Researcher: The target is a RES domain-containing protein from a Bacteroidota bacterium. The site is largely helical, with adjoining strand and loop residues, and the binder is a nanobody.

Target: MYVTVKIYRLAKTTYINDLSGEGSSMYSGRWNRQGDALLYFSEHLSLCVLELLTRINYEFLATDYSFIEAEVPSSLILALKNPESISEKWRSYPPISDTKDYGSYWIENNKTLCLAVPSAVLPDENNILVNPNHPRFSELKIIKKSVLDIDSRVL

Starting nanobody: EVQLQASGGGLVQAGGSLRLSCAASGRNLSKDILAWFRQAPGKEREFVTAINWDSGSTSYTDSVKGRFTISRDNAKNTVYLEMNSLKPEDTAVYYCATRFSGLKDPLSDEETYDYWGQGTQVTVSS

Folding the sequences together gives this model.
Amino acid sequence: MYVTVKIYRLAKTTYINDLSGEGSSMYSGRWNRQGDALLYFSEHLSLCVLELLTRINYEFLATDYSFIEAEVPSSLILALKNPESISEKWRSYPPISDTKDYGSYWIENNKTLCLAVPSAVLPDENNILVNPNHPRFSELKIIKKSVLDIDSRVL
Amino acid sequence: EVQLQASGGGLVQAGGSLRLSCAASGRNLSKDILAWFRQAPGKEREFVTAINWDSGSTSYTDSVKGRFTISRDNAKNTVYLEMNSLKPEDTAVYYCATRFSGLKDPLSDEETYDYWGQGTQVTVSS
Repeated sequence: MYVTVKIYRLAKTTYINDLSGEGSSMYSGRWNRQGDALLYFSEHLSLCVLELLTRINYEFLATDYSFIEAEVPSSLILALKNPESISEKWRSYPPISDTKDYGSYWIENNKTLCLAVPSAVLPDENNILVNPNHPRFSELKIIKKSVLDIDSRVL
Repeated sequence: EVQLQASGGGLVQAGGSLRLSCAASGRNLSKDILAWFRQAPGKEREFVTAINWDSGSTSYTDSVKGRFTISRDNAKNTVYLEMNSLKPEDTAVYYCATRFSGLKDPLSDEETYDYWGQGTQVTVSS
């Protein structure tokens, strides 16, 4: 039996269709260096929202954002189970070079399509990094794309 | 994707020498630890030695210290294991493996190595 996992990406509506990873390649993030093309997904759409709220005011969330629900084969996901193996400070802000180096290492190895890493925001859940340059990237199947619809009491 | 090819095993008499090679292909190794593990018949696989590709820093298990030397050749993307003063206890299948150099887990922890080569058999006769 072929097992798939659902993953979610939240981005500004004007950019939601851009799966090139060029945005991340222009700047480093927690798990990538400048020059690394990478897509940040999460295990849950609600985690995507939580992650975004660390960077923007909630008032912008309601008007400008869309999400992708996608499926990937579970066999193409490598999991980093214990980020403390890299550094006890892996959750720090701003992000440290140790986690950026690990992400770049995974990208350069190009063995798996996806890397599951704990969220620095909510470590009991994972973000799912996707390498858009992986030869099996076409196995990421978009299931749903929609404008984000979230209850106004959160906003 | 990184691929590891271990070679150079064979039959040698006690007190003899052998040189193993582990050729890596597929990417830059600048952020890797490359290690040799071995598995004797009926025993669990055990750590032998490792080298940090970038710094050249090395580590050895006590039983091989002074007899085995790990080194690397940047141009050939290859790690070598020079084995001298071989003993029958050194008889094993030898595996090379690699992991991210930024991990702080013990080098002997097999689960931290993501990429493994095929083994090469070393047999030391008495």

How do they meet?

Modeller: All structures and binding effects here are predictions, not experimental findings. Numbering runs sequentially along each chain, without an antibody scheme. The nanobody's CDR1 and CDR3 loops gather around target Y105, while CDR3 also reaches target S85 and K111.

Researcher: What does K104→I in CDR3 do?

Modeller: The mutant is predicted to bind far more weakly. K104 hydrogen-bonds to the backbone of target S85 and I86. Branched isoleucine may disturb that arrangement, but it yields no reliable pose to inspect.

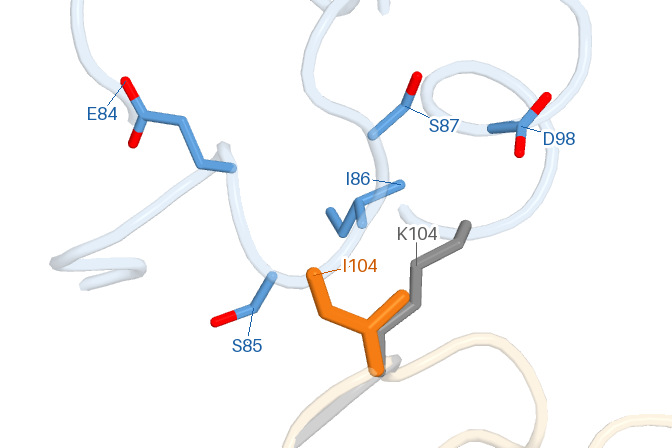
K104→I is overlaid on the earlier pose near target S85 and I86, with the old side chain gray, the new orange and target residues blue. The close-ups each come from a single predicted structure, whose polar contacts are dashed; the text counts only contacts that most of the models share.

Researcher: And R99→W + F100→V + Y115→T, all in CDR3?

Modeller: Predicted binding is much weaker, with no dependable pose. F100 lies against target D101, Y102 and Y105, and Y115 against target Y105, N109 and K111. Losing both rings could cost packing, though the three effects cannot be separated.

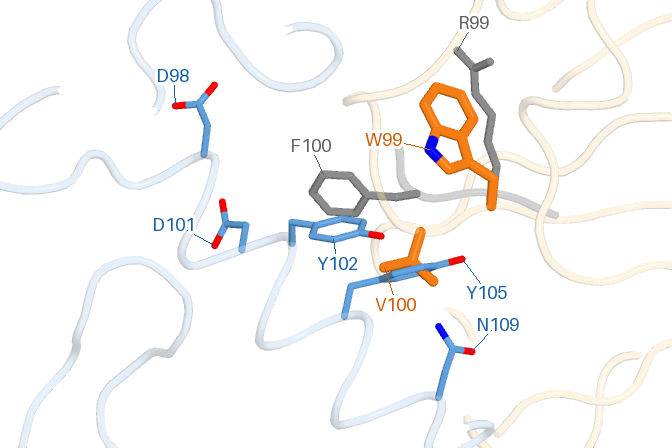
F100→V and R99→W are overlaid on the earlier pose near target Y102 and Y105.

Researcher: What about R99→F alone?

Modeller: It too is predicted to bind far more weakly. R99 only grazes target Y105 and the mutant's placement is uncertain, so the contacts do not explain the loss.

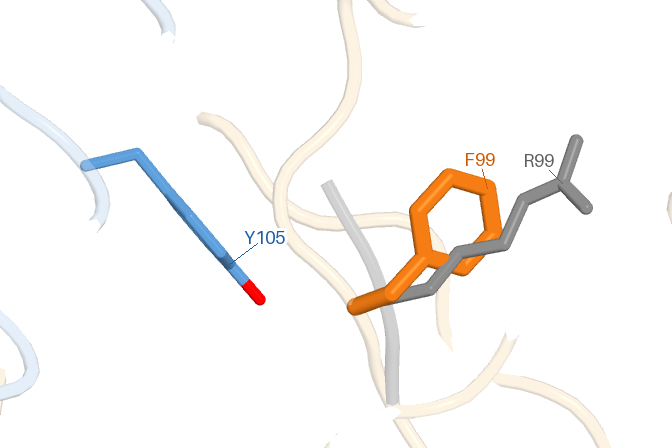
R99→F is overlaid on the earlier pose beside target Y105.

Researcher: How does L103→F in CDR3 fare?

Modeller: It is predicted to bind more tightly and becomes the working design. Leucine rests on target S85, whereas phenylalanine reaches target L80, I86 and Y102. The larger ring appears to suit this hydrophobic patch.

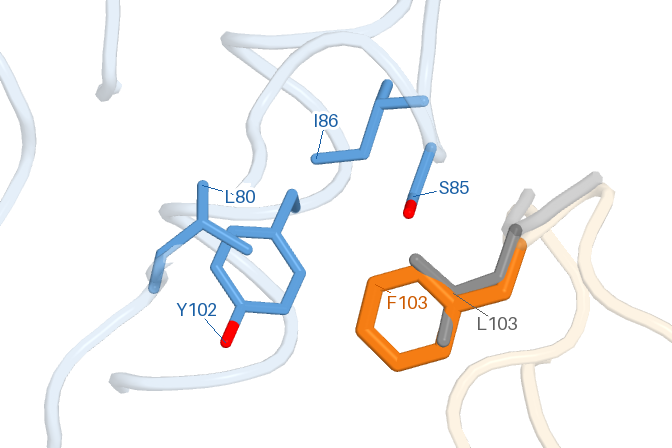
L103→F is shown with target L80, S85, I86 and Y102.

Researcher: And F100→H + D114→W + Y115→E in CDR3?

Modeller: Much weaker binding is predicted, without a trustworthy pose. Two aromatics that pack against the target turn more polar, and D114, whose backbone bonds to target K111, gains bulk. Any of these could contribute.

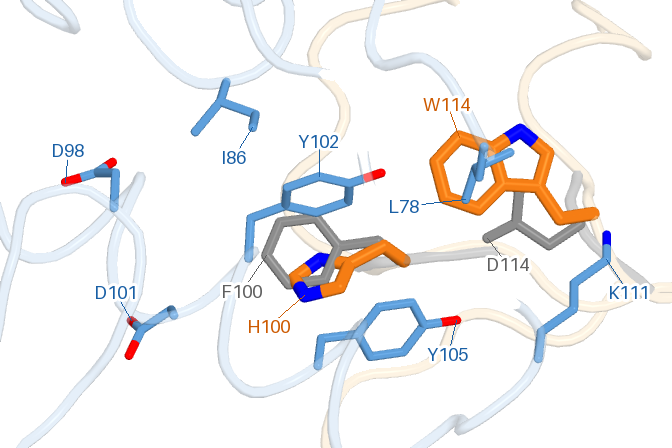
D114→W and F100→H are overlaid on the earlier pose near target Y102, Y105 and K111.

Researcher: What happens with D105→Y in CDR3?

Modeller: This mutant is predicted to bind more weakly. A hydrogen bond to target S85 gives way to packing on that serine. Binder F100 and K104 gain contacts, but apparently too little to offset the lost polar interaction.

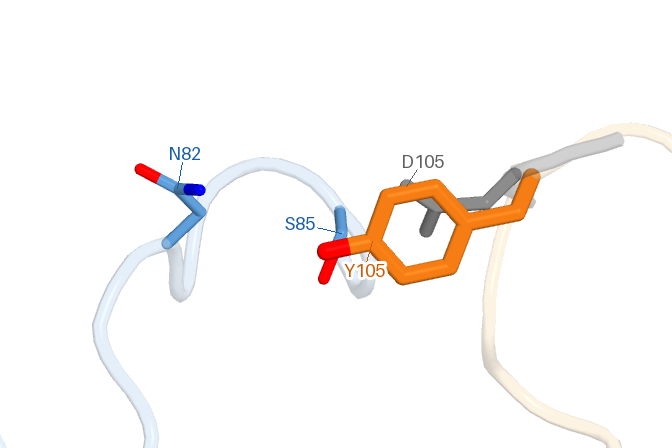
D105→Y is shown with target N82 and S85.

Researcher: And T98→H + F100→S + D105→I, in the same loop?

Modeller: Predicted binding falls sharply, leaving the pose unresolved. T98 only brushes target Y105. Serine lacks F100's ring and isoleucine cannot mimic D105's hydrogen bonding, but neither is isolated here.

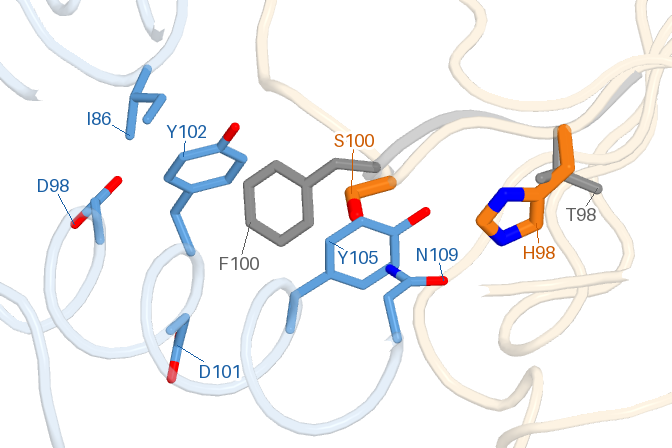
F100→S and T98→H are overlaid on the earlier pose near target Y102 and Y105.

Researcher: What about D32→V + F100→A + D105→Y?

Modeller: The mutant is expected to bind far more weakly, and its placement is unreliable. D32 in CDR1 hydrogen-bonds to target Y105, which F100 also contacts. Changing both may loosen the hold on that tyrosine, and D105→Y is already unfavorable alone.

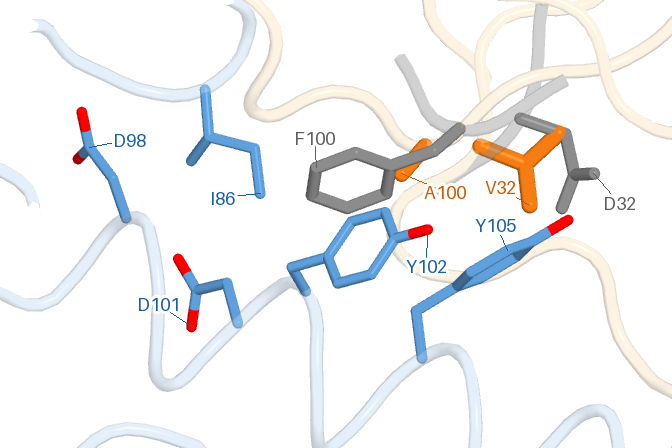
F100→A and D32→V are shown with target D101, Y102 and Y105.

Researcher: How about R27→E + T98→S + G102→N?

Modeller: Modelled binding is far weaker, with no settled pose. R27 in CDR1 lies against target Y105 and hydrogen-bonds to target N109, while T98 and G102 make scant contact. Reversing the charge near target E108 might cause repulsion, though the other substitutions could also matter.

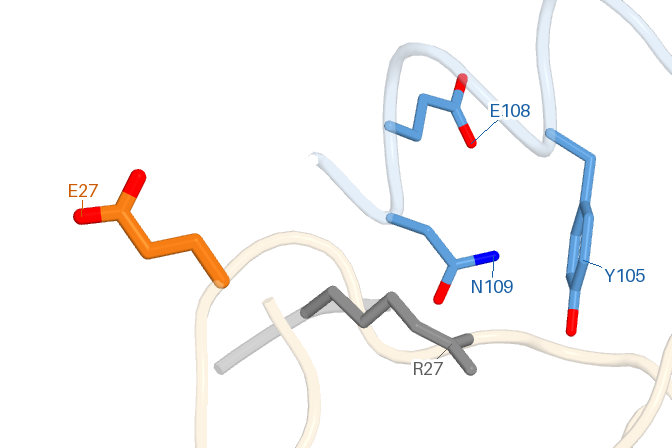
R27→E is overlaid on the earlier pose near target Y105, E108 and N109.

Researcher: And R27→L by itself?

Modeller: It is predicted to bind more weakly. Its pose is uncertain, but leucine's side chain cannot hydrogen-bond to target N109. Arginine's reach and polar tip seem useful here.

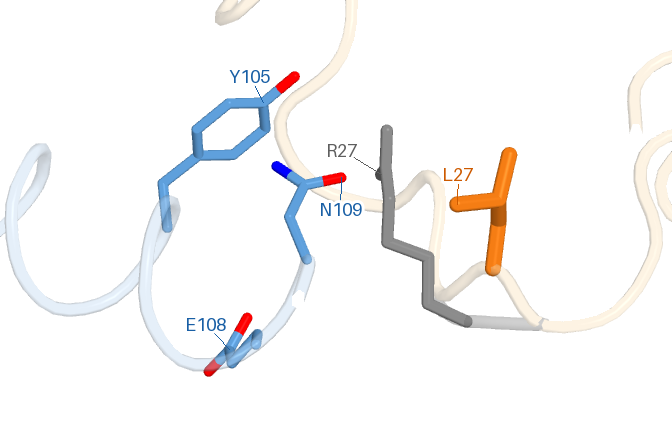
R27→L is overlaid on the earlier pose near target Y105, E108 and N109.

Researcher: What does N28→T in CDR1 do?

Modeller: This mutant is predicted to bind far more tightly, so N28→T joins L103→F in the working design. Neither residue at 28 keeps steady contact with the target, and binder K31 loses its packing against target Y105. The contacts do not explain the gain; altered loop shape is one possibility.

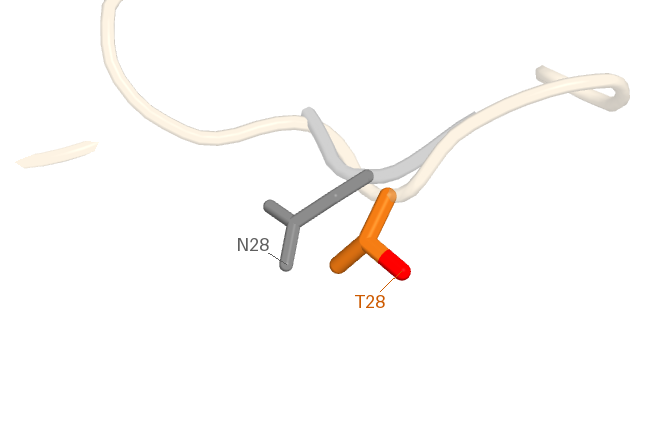
N28→T is shown with no target residue near enough to draw.

Researcher: And G102→P in CDR3?

Modeller: Far weaker binding is predicted, with no clear pose. G102 only skims target S85 and I86. Proline restricts the backbone, so it may prevent a loop shape that glycine allows.

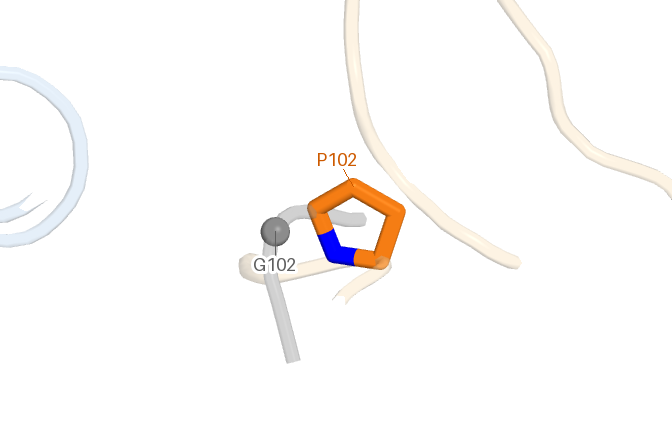
G102→P is overlaid on the earlier pose, with no target residue near enough to draw.

Researcher: What about K31→I in CDR1?

Modeller: It is expected to bind much more weakly. K31 rests against target D101, and isoleucine removes a positive charge beside that acid. This is a plausible cause, although the mutant cannot be placed reliably.

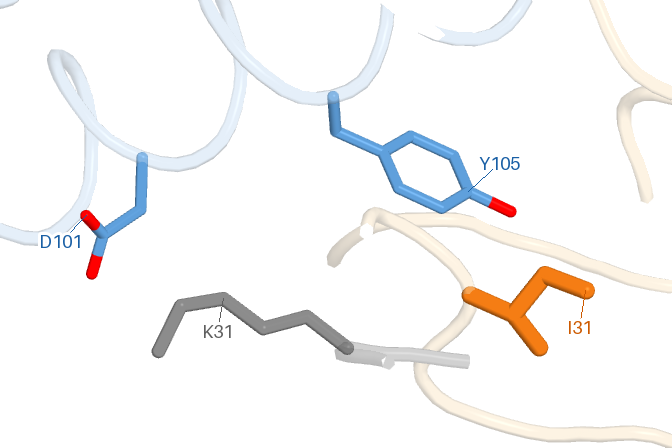
K31→I is overlaid on the earlier pose near target D101 and Y105.

Researcher: How does F100→Y + K104→E + Y115→H fare?

Modeller: Predicted binding drops steeply, and the pose is undetermined. F100 now sits among target I86, D101, Y102 and Y105, where an added hydroxyl may fit poorly. The charge reversal at 104 or the smaller ring at 115 could equally be responsible.

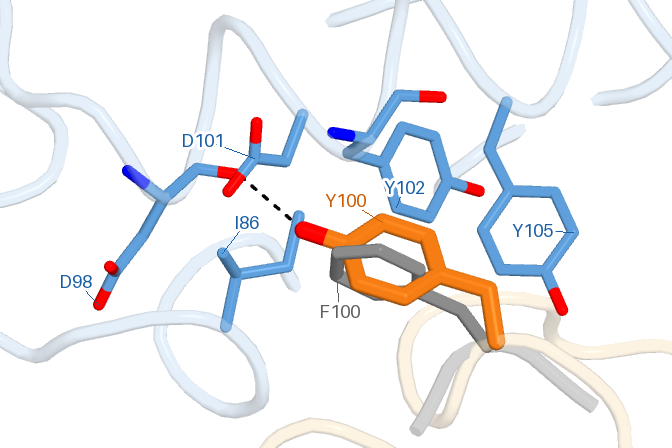
F100→Y is shown with target I86, D101, Y102 and Y105.

Researcher: And R27→G + F103→Y + D105→N?

Modeller: The prediction is much weaker binding, without a credible pose. The mutant removes R27's side chain from target E108 and N109, adds a hydroxyl to the ring in the hydrophobic patch, and neutralizes a partner of target S85. Their separate costs are unknown.

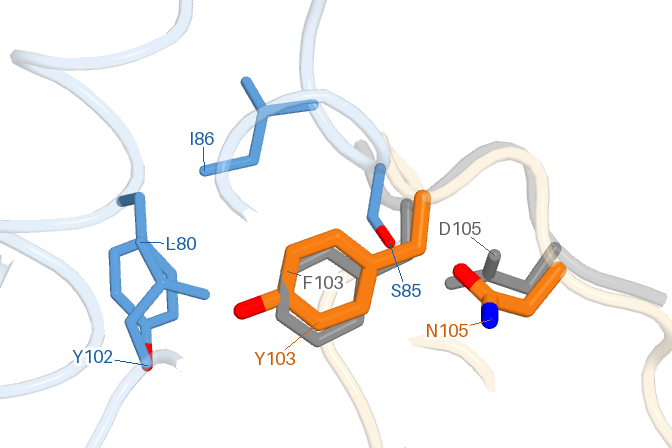
F103→Y and D105→N are overlaid on the earlier pose near target L80, S85, I86 and Y102.

Researcher: What about K31→R + F103→L + D114→Y?

Modeller: It is predicted to bind far more weakly. R31 forms a salt bridge with target D101 but approaches the like charge of target R33. Y114 adds packing on target Y105 and N109. However, L103 keeps only target Y102 from phenylalanine's patch, and binder E1 and V2 lose contacts. The earlier gain from L103→F suggests that reversing it contributes.

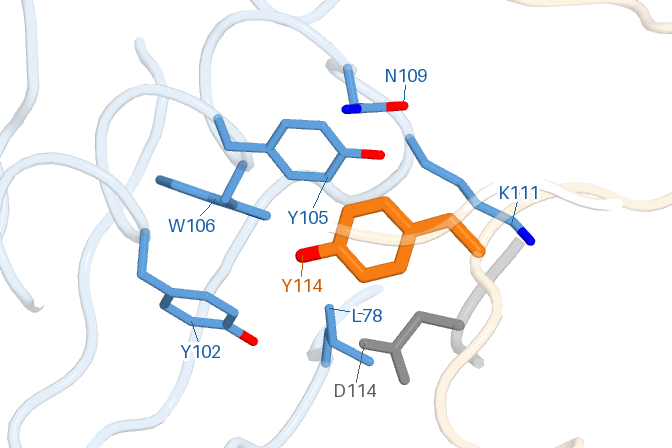
D114→Y is shown with target L78, Y105, N109 and K111.

Researcher: And K31→R + D114→M + Y115→N?

Modeller: Tighter binding is predicted, and all three enter the working design. R31 again pairs with target D101 near target R33. M114 trades aspartate's contact with target L78 for packing on target Y105 and N109, plus a backbone hydrogen bond to target K111. N115 replaces tyrosine's packing with a hydrogen bond to target N109, while binder V2 and R27 lose theirs to that residue. The exchange seems favorable overall, but no single substitution can take the credit.

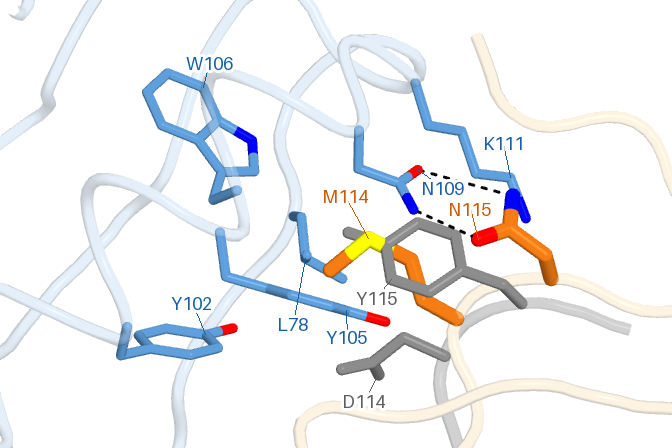
D114→M and Y115→N are shown with target L78, Y105, N109 and K111.

Researcher: What does F100→L do?

Modeller: The mutant is predicted to bind much more weakly. Leucine keeps target Y102 and Y105 but loses target I86 and D101, and binder F103 loses target L80. Extra packing by M114 and a salt bridge from K104 to target E88 apparently cannot make up for the missing ring.

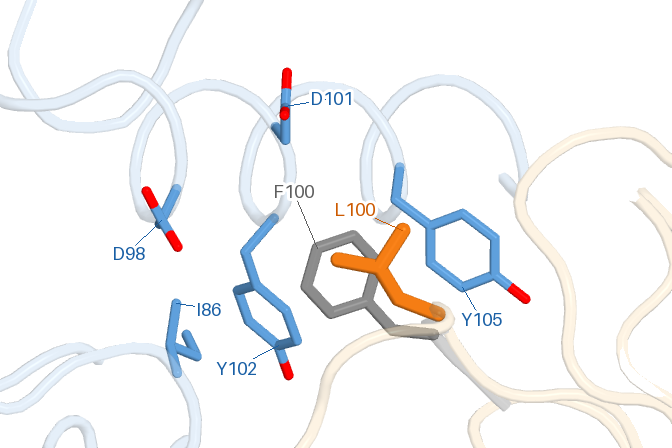
F100→L is shown with target I86, D101, Y102 and Y105.

Researcher: Which design comes out best?

Modeller: The one carrying N28→T + K31→R + L103→F + D114→M + Y115→N. It is predicted to bind far more tightly than the start, with a confidently modelled interface.

Final nanobody: EVQLQASGGGLVQAGGSLRLSCAASGRTLSRDILAWFRQAPGKEREFVTAINWDSGSTSYTDSVKGRFTISRDNAKNTVYLEMNSLKPEDTAVYYCATRFSGFKDPLSDEETYMNWGQGTQVTVSS

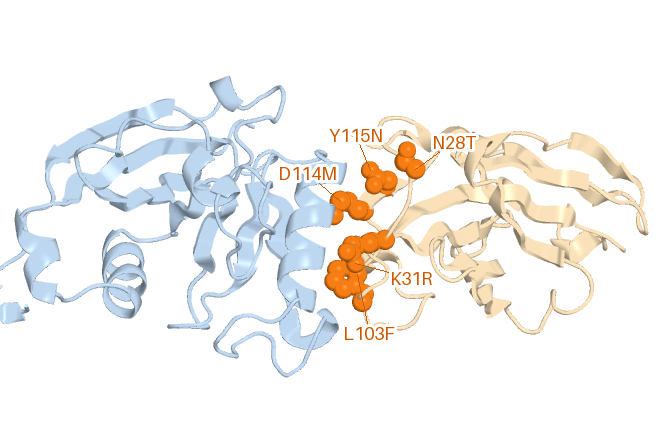
The final complex shows the target in pale blue and the binder in pale orange, with substituted side chains as orange spheres.

Researcher: What does this target want from a binder?

Modeller: The predictions favor phenylalanines at binder 100 and 103, together covering target L80, I86, Y102 and Y105. Polar contacts surround them: binder R27 and D32 bond to target Y105, while D105 and the backbone of K104 bond to target S85. They also favor threonine at 28, for reasons the contacts leave open, and, as a set, R31 beside target D101 with flexible, hydrophobic M114 and hydrogen-bonding N115 at target N109.

They disfavor leucine in place of either ring, the tested aliphatic replacements for basic residues at binder 27, 31 and 104, phenylalanine at 99, proline at 102 and tyrosine at 105. Added hydrophobic bulk appears useful where it meets the nonpolar patch and preserves the polar contacts around it.